# Sequence variants of a minibinder against Halobacillus CheD

The target was the probable chemoreceptor glutamine deamidase CheD from Halobacillus, possibly a single domain of the protein. Its binding site consisted mostly of loops, with a few helical residues, and faced a helical minibinder of 68 residues. All structures and changes in binding were computed, not measured.

Target sequence: MCCTWNECMDNSSGGLEQTQPEGLQKKYVKVGIGQMAAAGRETVLKTTGLGSCVGVILYDGKGAAGMIHIMLPEVHTAVHGCVNRWKYADPAVDDLVAHLIDKGCCPGNLKAKIAGGAHMLSVKVRSRLIRIGERNVRAVKHRLSSHGIPVIAEDTGGRNGRSILFNVETSQMIIKTGGGELQL

Starting binder sequence: GKPVSKKEVREQMDKFFGGDLSERMFERMFRLIERNKELARAFNKYKNSSMKMAYLMSIVYLVVKENQ

A model of the two together, with the target as the first chain:
């Protein structure tokens, strides 16, 4: 068992950007690589820099949601030490589900939206092209499926980096790229 | 091409993996980068791109893991 779980703690206010409230404006919470946040109706969850990484949103459609930003499809235990669980799809999805249930979400109401998993570079190792983005997407989807959580919307693959904004109140996901944006 | 700096590789691995890597895992990952011309070139080229460096670090991690 890892003796330190610092990066596995809830980081609901760990974002670097925050819109000042004025009237009915939303609060922004940024989720970086290996971070997790949960929030309510007043919040837009944000993550940037999704190359091969995958941003995963879980939400209940009743004003609760959470977000993770994973980098790798699975944790490897060949080396000893504490690991940041939230960099890896398997434990990150599991922990986000558990966290939202602890905050009162009904497991049967949870739905997902995902984005990322781009093929950022064409680098070969042993004459093979490694498609880490595709592996990340597959791992996330496999884990969501094991929890019975449907993926409602998805923008994965391709060659372009992405950012996500998720409005918890409306459940709307906005995906930004260098060339435009997509609403899902 | 230009050789990779072991110090610089460790700095990038610490950035993305923190305390996740043993010294043995680090050495294996470093040797893969050092011995693969495409990886070495990309590492030197993309030091200022966190997104592309994360991609490289992920590839190197997975290849080393698959060879155990």
């Amino acid at each position: 068992m890892c003796c330190t779980w610092n990066e596995c703690m809830d980081n609901s206010s760990g974002g670097l950007e925050q819109t000042q409230p004025e009237g009915l404006q939303k609060k922004y919470v940024k989720v970086g690589i290996g971070q997790m946040a949960a929030a309510g109706r007043e919040t837009v969850l944000k993550t940037t820099g999704l190359g091969s990484c995958v941003g995963v949103i879980l939400y209940d459609g009743k004003g609760a949601a959470g977000m993770i930003h994973i980098m790798l499809p699975e944790v490897h235990t060949a080396v000893h030490g504490c690991v940041n669980r939230w960099k890896y799809a398997d434990p990150a999805v599991d922990d986000l589900v558990a966290h939202l249930i602890d905050k009162g979400c009904c497991p049967g109401n949870l739905k997902a939206k995902i984005a990322g998993g781009a093929h950022m570079l064409s680098v070969k190792v042993r004459s093979r092209l490694i498609r880490i983005g595709e592996r990340n997407v597959r791992a996330v989807k496999h884990r969501l499926s094991s929890h019975g959580i449907p993926v409602i919307a998805e923008d994965t693959g391709g060659r372009n980096g992405r950012s996500i904004l998720f409005n918890v109140e409306t459940s709307q996901m906005i995906i930004k790229t260098g060339g435009g944006e997509l609403q899902l | 091409g230009k050789p990779v700096s072991k110090k610089e590789v460790r700095e990038q691995m610490d950035k993305f993996f923190g305390g996740d890597l043993s010294e043995r895992m680090f050495e294996r990952m470093f040797r893969l980068i050092e011995r693969n011309k495409e990886l070495a070139r990309a590492f030197n080229k993309y030091k200022n791109s966190s997104m592309k460096m994360a991609y490289l670090m992920s590839i190197v991690y997975l290849v080393v893991k698959e060879n155990q």

In each round, a script mutated the incumbent, the best design up to that point, and the variant was compared with it. Mutations always refer to the binder, and target residues are labelled CheD.

## Helix 4 and its neighbours

Round 1 combined p.Leu39Lys and p.Tyr55Arg. Leu39, in helix 3, had rested against CheD Val123 and Val125. Tyr55, in helix 4, had lain among CheD Ser52, His119, Met120, Leu121 and Ile132, forming hydrogen bonds there as well. The pair was predicted to diminish binding sharply. No reliable complex emerged, possibly because both mutations brought charge to largely nonpolar surfaces.

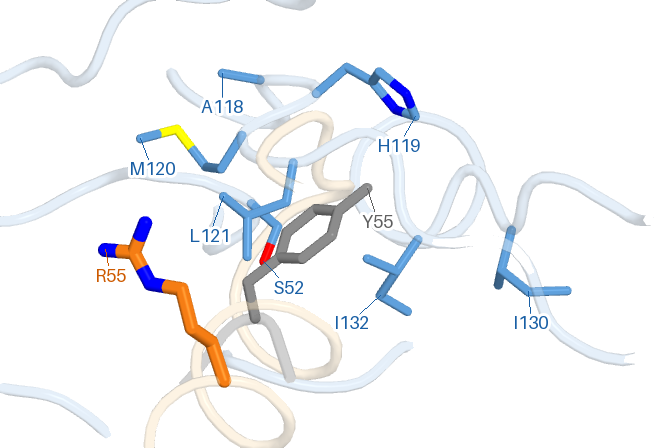
Mutation p.Tyr55Arg is overlaid on the incumbent's pose near CheD His119, Met120 and Leu121, with the old side chain gray, the new one orange and target residues blue. Each close-up shows one of several predicted models, with close polar atoms joined by dashes; the text follows the consensus of the predictions, so the two can differ.

Round 2 paired p.Lys52Gln with p.Tyr55Lys, replacing two residues that had both contacted CheD Leu121. Predicted binding was greatly diminished, and again the binder could not be placed with confidence. Exchanging the aromatic ring for a flexible cation was a plausible cause, although the two mutations were not separated.

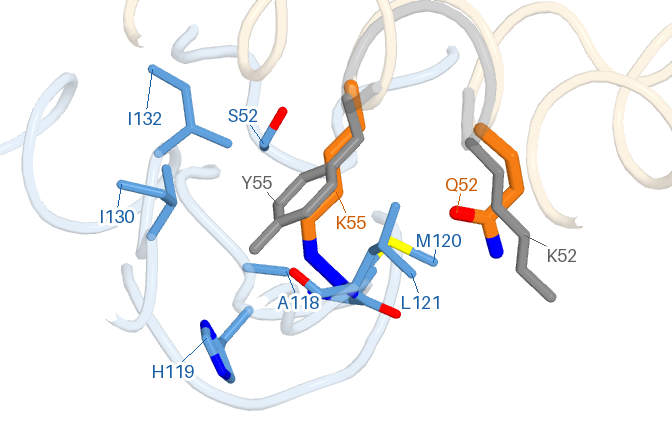
Mutations p.Tyr55Lys and p.Lys52Gln are shown with CheD Ser52, Met120, Leu121 and Ile132.

In round 3, p.Glu66Tyr replaced a helix 4 glutamate that had formed a salt bridge with CheD Arg135. It was predicted to diminish binding. The tyrosine hydrogen-bonded to CheD Glu74 instead, while binder residues Phe17, Asp20 and Tyr61 lost contacts. A neutral hydrogen bond probably could not compensate for the charge pair.

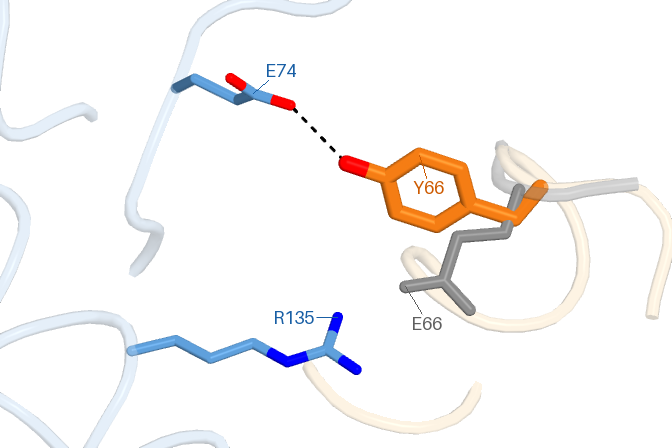
Mutation p.Glu66Tyr is shown with CheD Glu74 and Arg135.

Round 4 introduced p.Leu32Asn in helix 2 and p.Asn36Ile in the following loop. Both original residues had grazed CheD Val125, and Asn36 had also brushed CheD Lys124. Modelled binding diminished. Asn32 made no lasting contact and Ile36 only skimmed CheD Val125, changes too faint to explain the result.

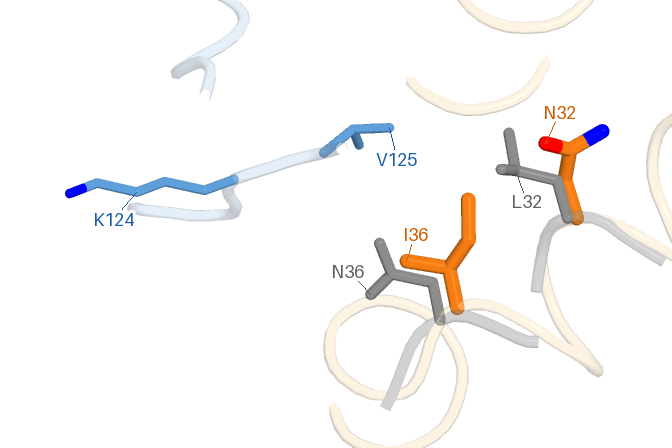
Mutations p.Asn36Ile and p.Leu32Asn appear beside CheD Lys124 and Val125.

## The loop after helix 1 and the face of helix 4

Round 5 tested p.Asp20Trp with p.Ser58Trp. Asp20 had touched CheD Val83, formed a salt bridge with CheD Lys87, and hydrogen-bonded to CheD Tyr88 and the backbone of CheD Asn84. Ser58 had contacted CheD Ile132 and bonded to the backbone of CheD Met71. The mutations were predicted to diminish binding severely. The binder shifted, leaving Trp20 without a stable partner and setting Trp58 against CheD Leu72, Pro73 and Ile132, while its Phe16 and Phe17 left CheD Met71. Both the lost polar network and the added bulk may have contributed.

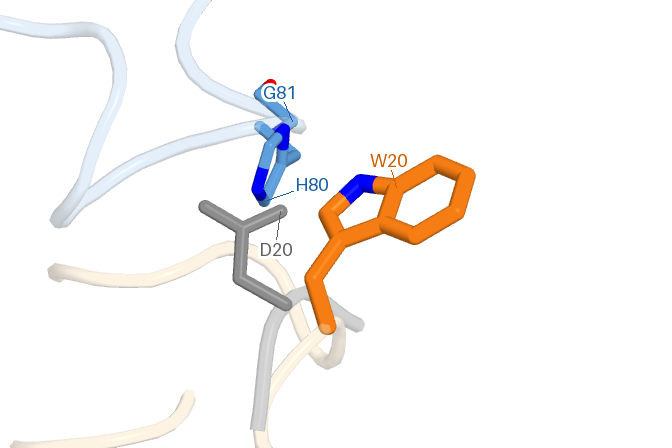
Mutation p.Asp20Trp is shown near CheD His80 and Gly81, with the old binder superimposed on the new pose.

Round 6 made p.Ile59Met alone, at a helix 4 residue that had leaned on CheD Ile130. Predicted binding was essentially unchanged, and the incumbent stayed. Methionine kept that contact and also reached CheD Val123, Val125 and Ile132, but the cost of ordering a flexible side chain may have offset the wider packing.

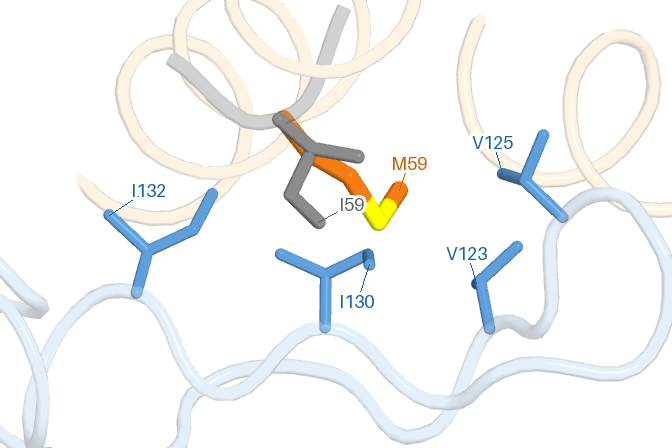
Mutation p.Ile59Met is shown among CheD Val123, Val125, Ile130 and Ile132.

In round 7, p.Asp20Glu lengthened the acidic side chain that had engaged CheD Val83, Asn84, Lys87 and Tyr88. This was predicted to boost binding, and the variant became the incumbent. Glu20 kept the same partners, while the binder's Phe17 and Tyr55 lost hydrogen bonds to CheD Lys87 and Ile130, respectively. The extra methylene may have eased the carboxylate's reach, but the contacts alone did not explain the gain.

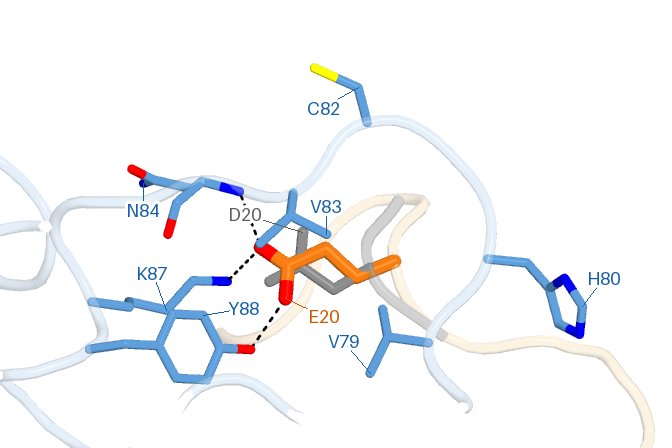
Mutation p.Asp20Glu is shown with CheD Val83, Asn84, Lys87 and Tyr88.

Round 8 combined p.Leu62Val and p.Val63Thr in helix 4. Leu62 had nestled against CheD Leu72, Pro73 and Ile132, and Val63 against CheD Val125 and Ile130. Together they boosted predicted binding, and both were carried forward. Val62 made only glancing contacts, and Thr63 retained CheD Val125. Elsewhere in the binder, Tyr55 regained its bond to the CheD Ile130 backbone and Ile59 reached CheD Ile132, although Ser58 lost its hydrogen bond. Less bulk may have let the helix settle differently.

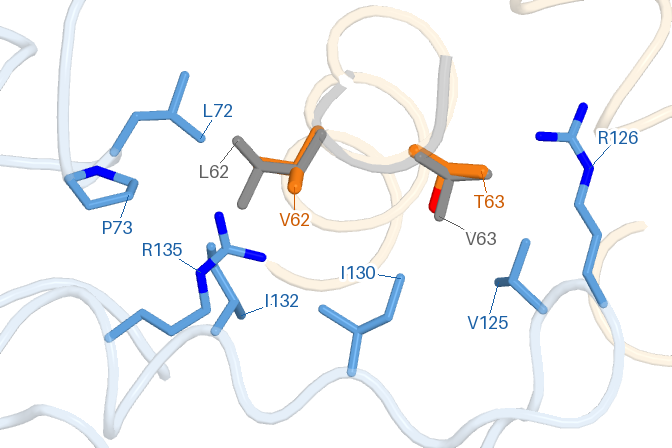
Mutations p.Leu62Val and p.Val63Thr appear with CheD Leu72, Pro73, Val125, Ile130 and Ile132.

Round 9 brought p.Ser22Leu and p.Tyr61Met. In the incumbent, Ser22 had touched CheD His80, and Tyr61 had lain against CheD Leu72 and Tyr88. Computed binding diminished steeply. Leu22 still met CheD His80, but Met61 had no consistent partner, and the binder's Phe17 and Lys65 lost packing. Removal of the broad aromatic ring was the likelier cause.

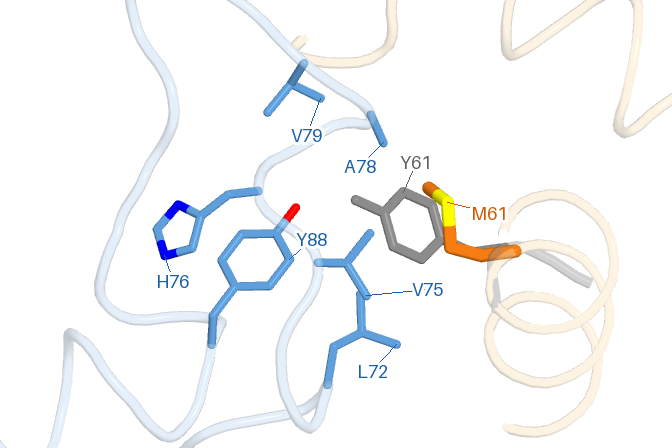
Mutation p.Tyr61Met is shown with CheD Leu72, His76 and Tyr88.

## Helix 1 and the adjoining loop

Round 10 joined p.Phe17Asp to p.Ser58Phe. Phe17 had contacted CheD Leu72, and Ser58 CheD Ile132. The combination was predicted to diminish binding greatly and gave no dependable binding mode. A carboxylate would be expected to suit the leucine surface poorly, and a ring at position 58 may have crowded the interface, as suspected in round 5.

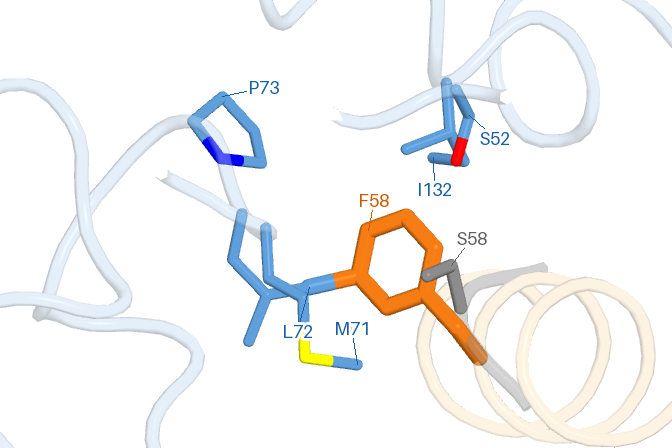
Mutation p.Ser58Phe is shown with CheD Met71, Leu72, Pro73 and Ile132.

Round 11 examined p.Phe16Leu and p.Glu38Arg. Phe16 had spanned CheD Ile33 and Met71, while Glu38, in helix 3, had hydrogen-bonded to the CheD Lys124 backbone. The variant showed diminished binding in the prediction. Leu16 kept CheD Met71 and a backbone bond to CheD Lys87 but no longer reached CheD Ile33, and Arg38 found no steady partner. Either loss could have mattered.

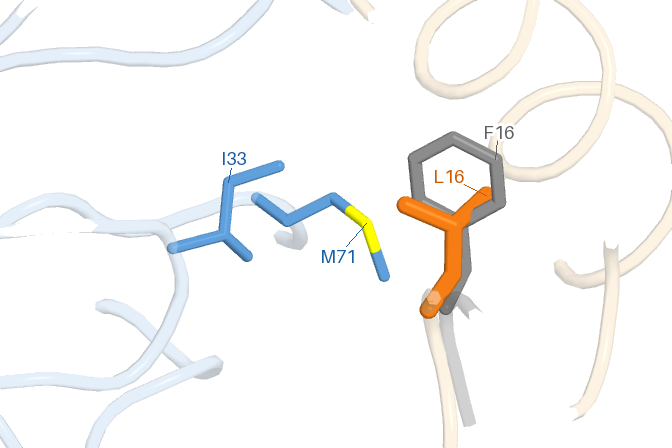
Mutation p.Phe16Leu appears beside CheD Ile33 and Met71.

In round 12, p.Glu20Trp and p.Ser22Ala altered the loop, where Glu20 had bonded to CheD Asn84, Lys87 and Tyr88 and Ser22 had met CheD His80. Binding was predicted to diminish sharply. Trp20 lay against CheD Cys82 and Val83 without those polar bonds, and Ala22 formed a backbone hydrogen bond with CheD Ala78. Together with round 5, this suggested that tryptophan could not stand in for the carboxylate.

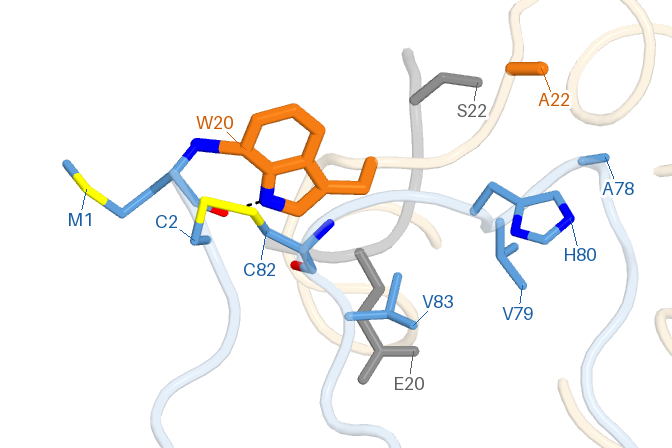
Mutations p.Glu20Trp and p.Ser22Ala are shown with CheD Ala78, His80, Cys82 and Val83.

## The first turns of helix 4

Round 13 combined p.Met25Gln and p.Lys52Trp. Met25, in helix 2, had lacked a stable target contact, and Lys52 had rested on CheD Leu121. The pair was predicted to boost binding and entered the incumbent. Trp52 covered both CheD Met120 and Leu121, whereas Gln25 merely brushed CheD Val79. Among other rearrangements, the binder's Ser58 recovered its bond to the CheD Met71 backbone. Broader nonpolar packing by the indole was a plausible explanation, although neither mutation was tested alone.

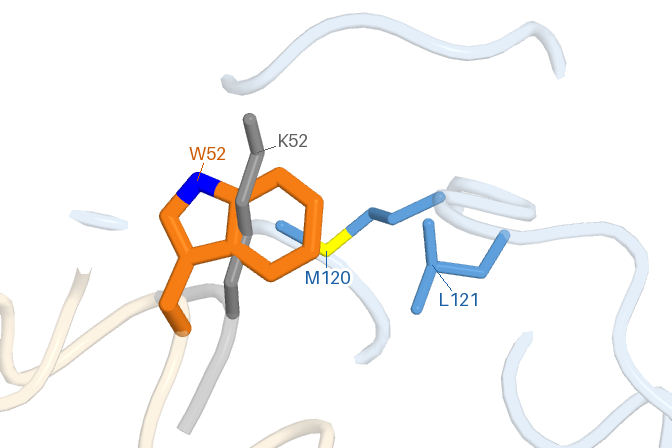
Mutation p.Lys52Trp is shown with CheD Met120 and Leu121.

Round 14 tested p.Met57Leu, at a residue that had only skimmed CheD Met71. Modelled binding remained about level, so the mutation was not kept. Leucine made the same marginal contact, suggesting that either nonpolar side chain fitted there.

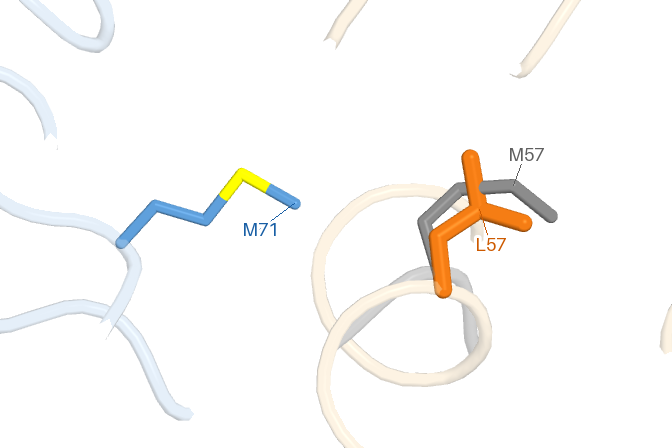
Mutation p.Met57Leu appears beside CheD Met71.

Round 15 paired p.Tyr55Lys with p.Lys65Arg. Tyr55 had sat among CheD Ser52, Met120, Leu121 and Ile132, and Lys65 against CheD His76. Predicted binding diminished by a large margin. Lys55 hydrogen-bonded to the backbone of CheD Ala118 and Leu121 but lost packing with CheD Met120 and Ile132. Arg65 kept CheD His76 and added a bond to the CheD Glu74 backbone, leaving position 55 the more probable source of the loss.

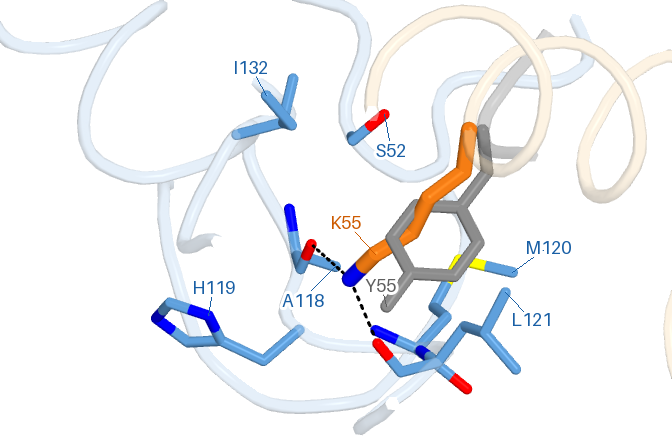
Mutation p.Tyr55Lys is shown with CheD Ala118, Met120, Leu121 and Ile132.

Round 16 introduced p.Ala54Gln and p.Tyr55Gln. Ala54 had lightly touched CheD Ile33, Cys53 and Met71, next to the pocket occupied by Tyr55. These mutations were predicted to diminish binding. Gln54 pressed against CheD Cys53 and Met71, and Gln55 kept the tyrosine's partners while adding a bond to the CheD Met120 backbone, but the binder's Leu32 and Thr63 lost contacts. Neutral glutamine may have suited the pocket better than a cation while filling it less well than a ring.

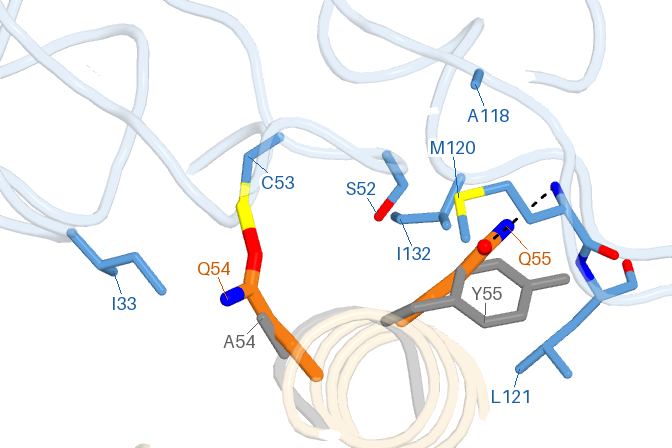
Mutations p.Tyr55Gln and p.Ala54Gln appear with CheD Cys53, Met120, Leu121 and Ile132.

## The interface as a whole

The best design was the round 13 variant, which carried p.Asp20Glu, p.Met25Gln, p.Lys52Trp, p.Leu62Val and p.Val63Thr. Together these were predicted to boost binding greatly over the start, and the interface was modelled with confidence.

Final binder sequence: GKPVSKKEVREQMDKFFGGELSERQFERMFRLIERNKELARAFNKYKNSSMWMAYLMSIVYVTVKENQ

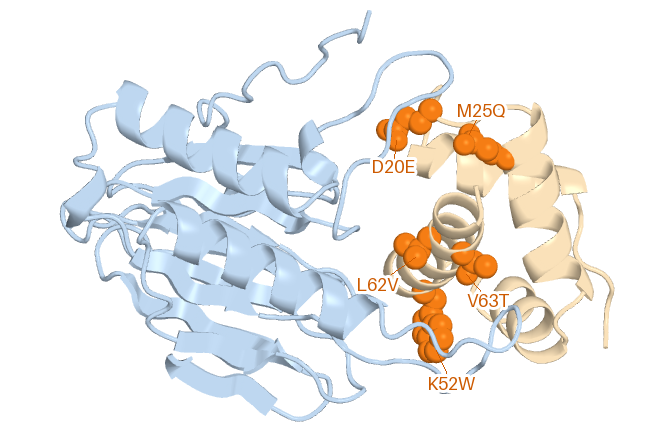
The final complex is shown with CheD in pale blue, the binder in pale orange and side chains that differ from the start as orange spheres.

The predictions favored a binder that laid helix 4 along the nonpolar surface of CheD Met120, Leu121, Ile130 and Ile132. On that helix they favored tyrosines at 55 and 61, a small residue at 58, and isoleucine or methionine at 59. Tryptophan at 52, valine at 62 and threonine at 63 were also favored, as were the helix 1 phenylalanines at 16 and 17 against CheD Met71 and Leu72. Apart from position 59, these preferences rested on paired mutations.

Single mutations supported two acidic anchors on the binder: glutamate at 20, facing CheD Asn84, Lys87 and Tyr88, and glutamate at 66, facing CheD Arg135. The predictions disfavored variants that removed either acid, placed a positive charge at 55, put a large ring at 58, or gave up the aromatic side chains at 16, 17, 55 or 61.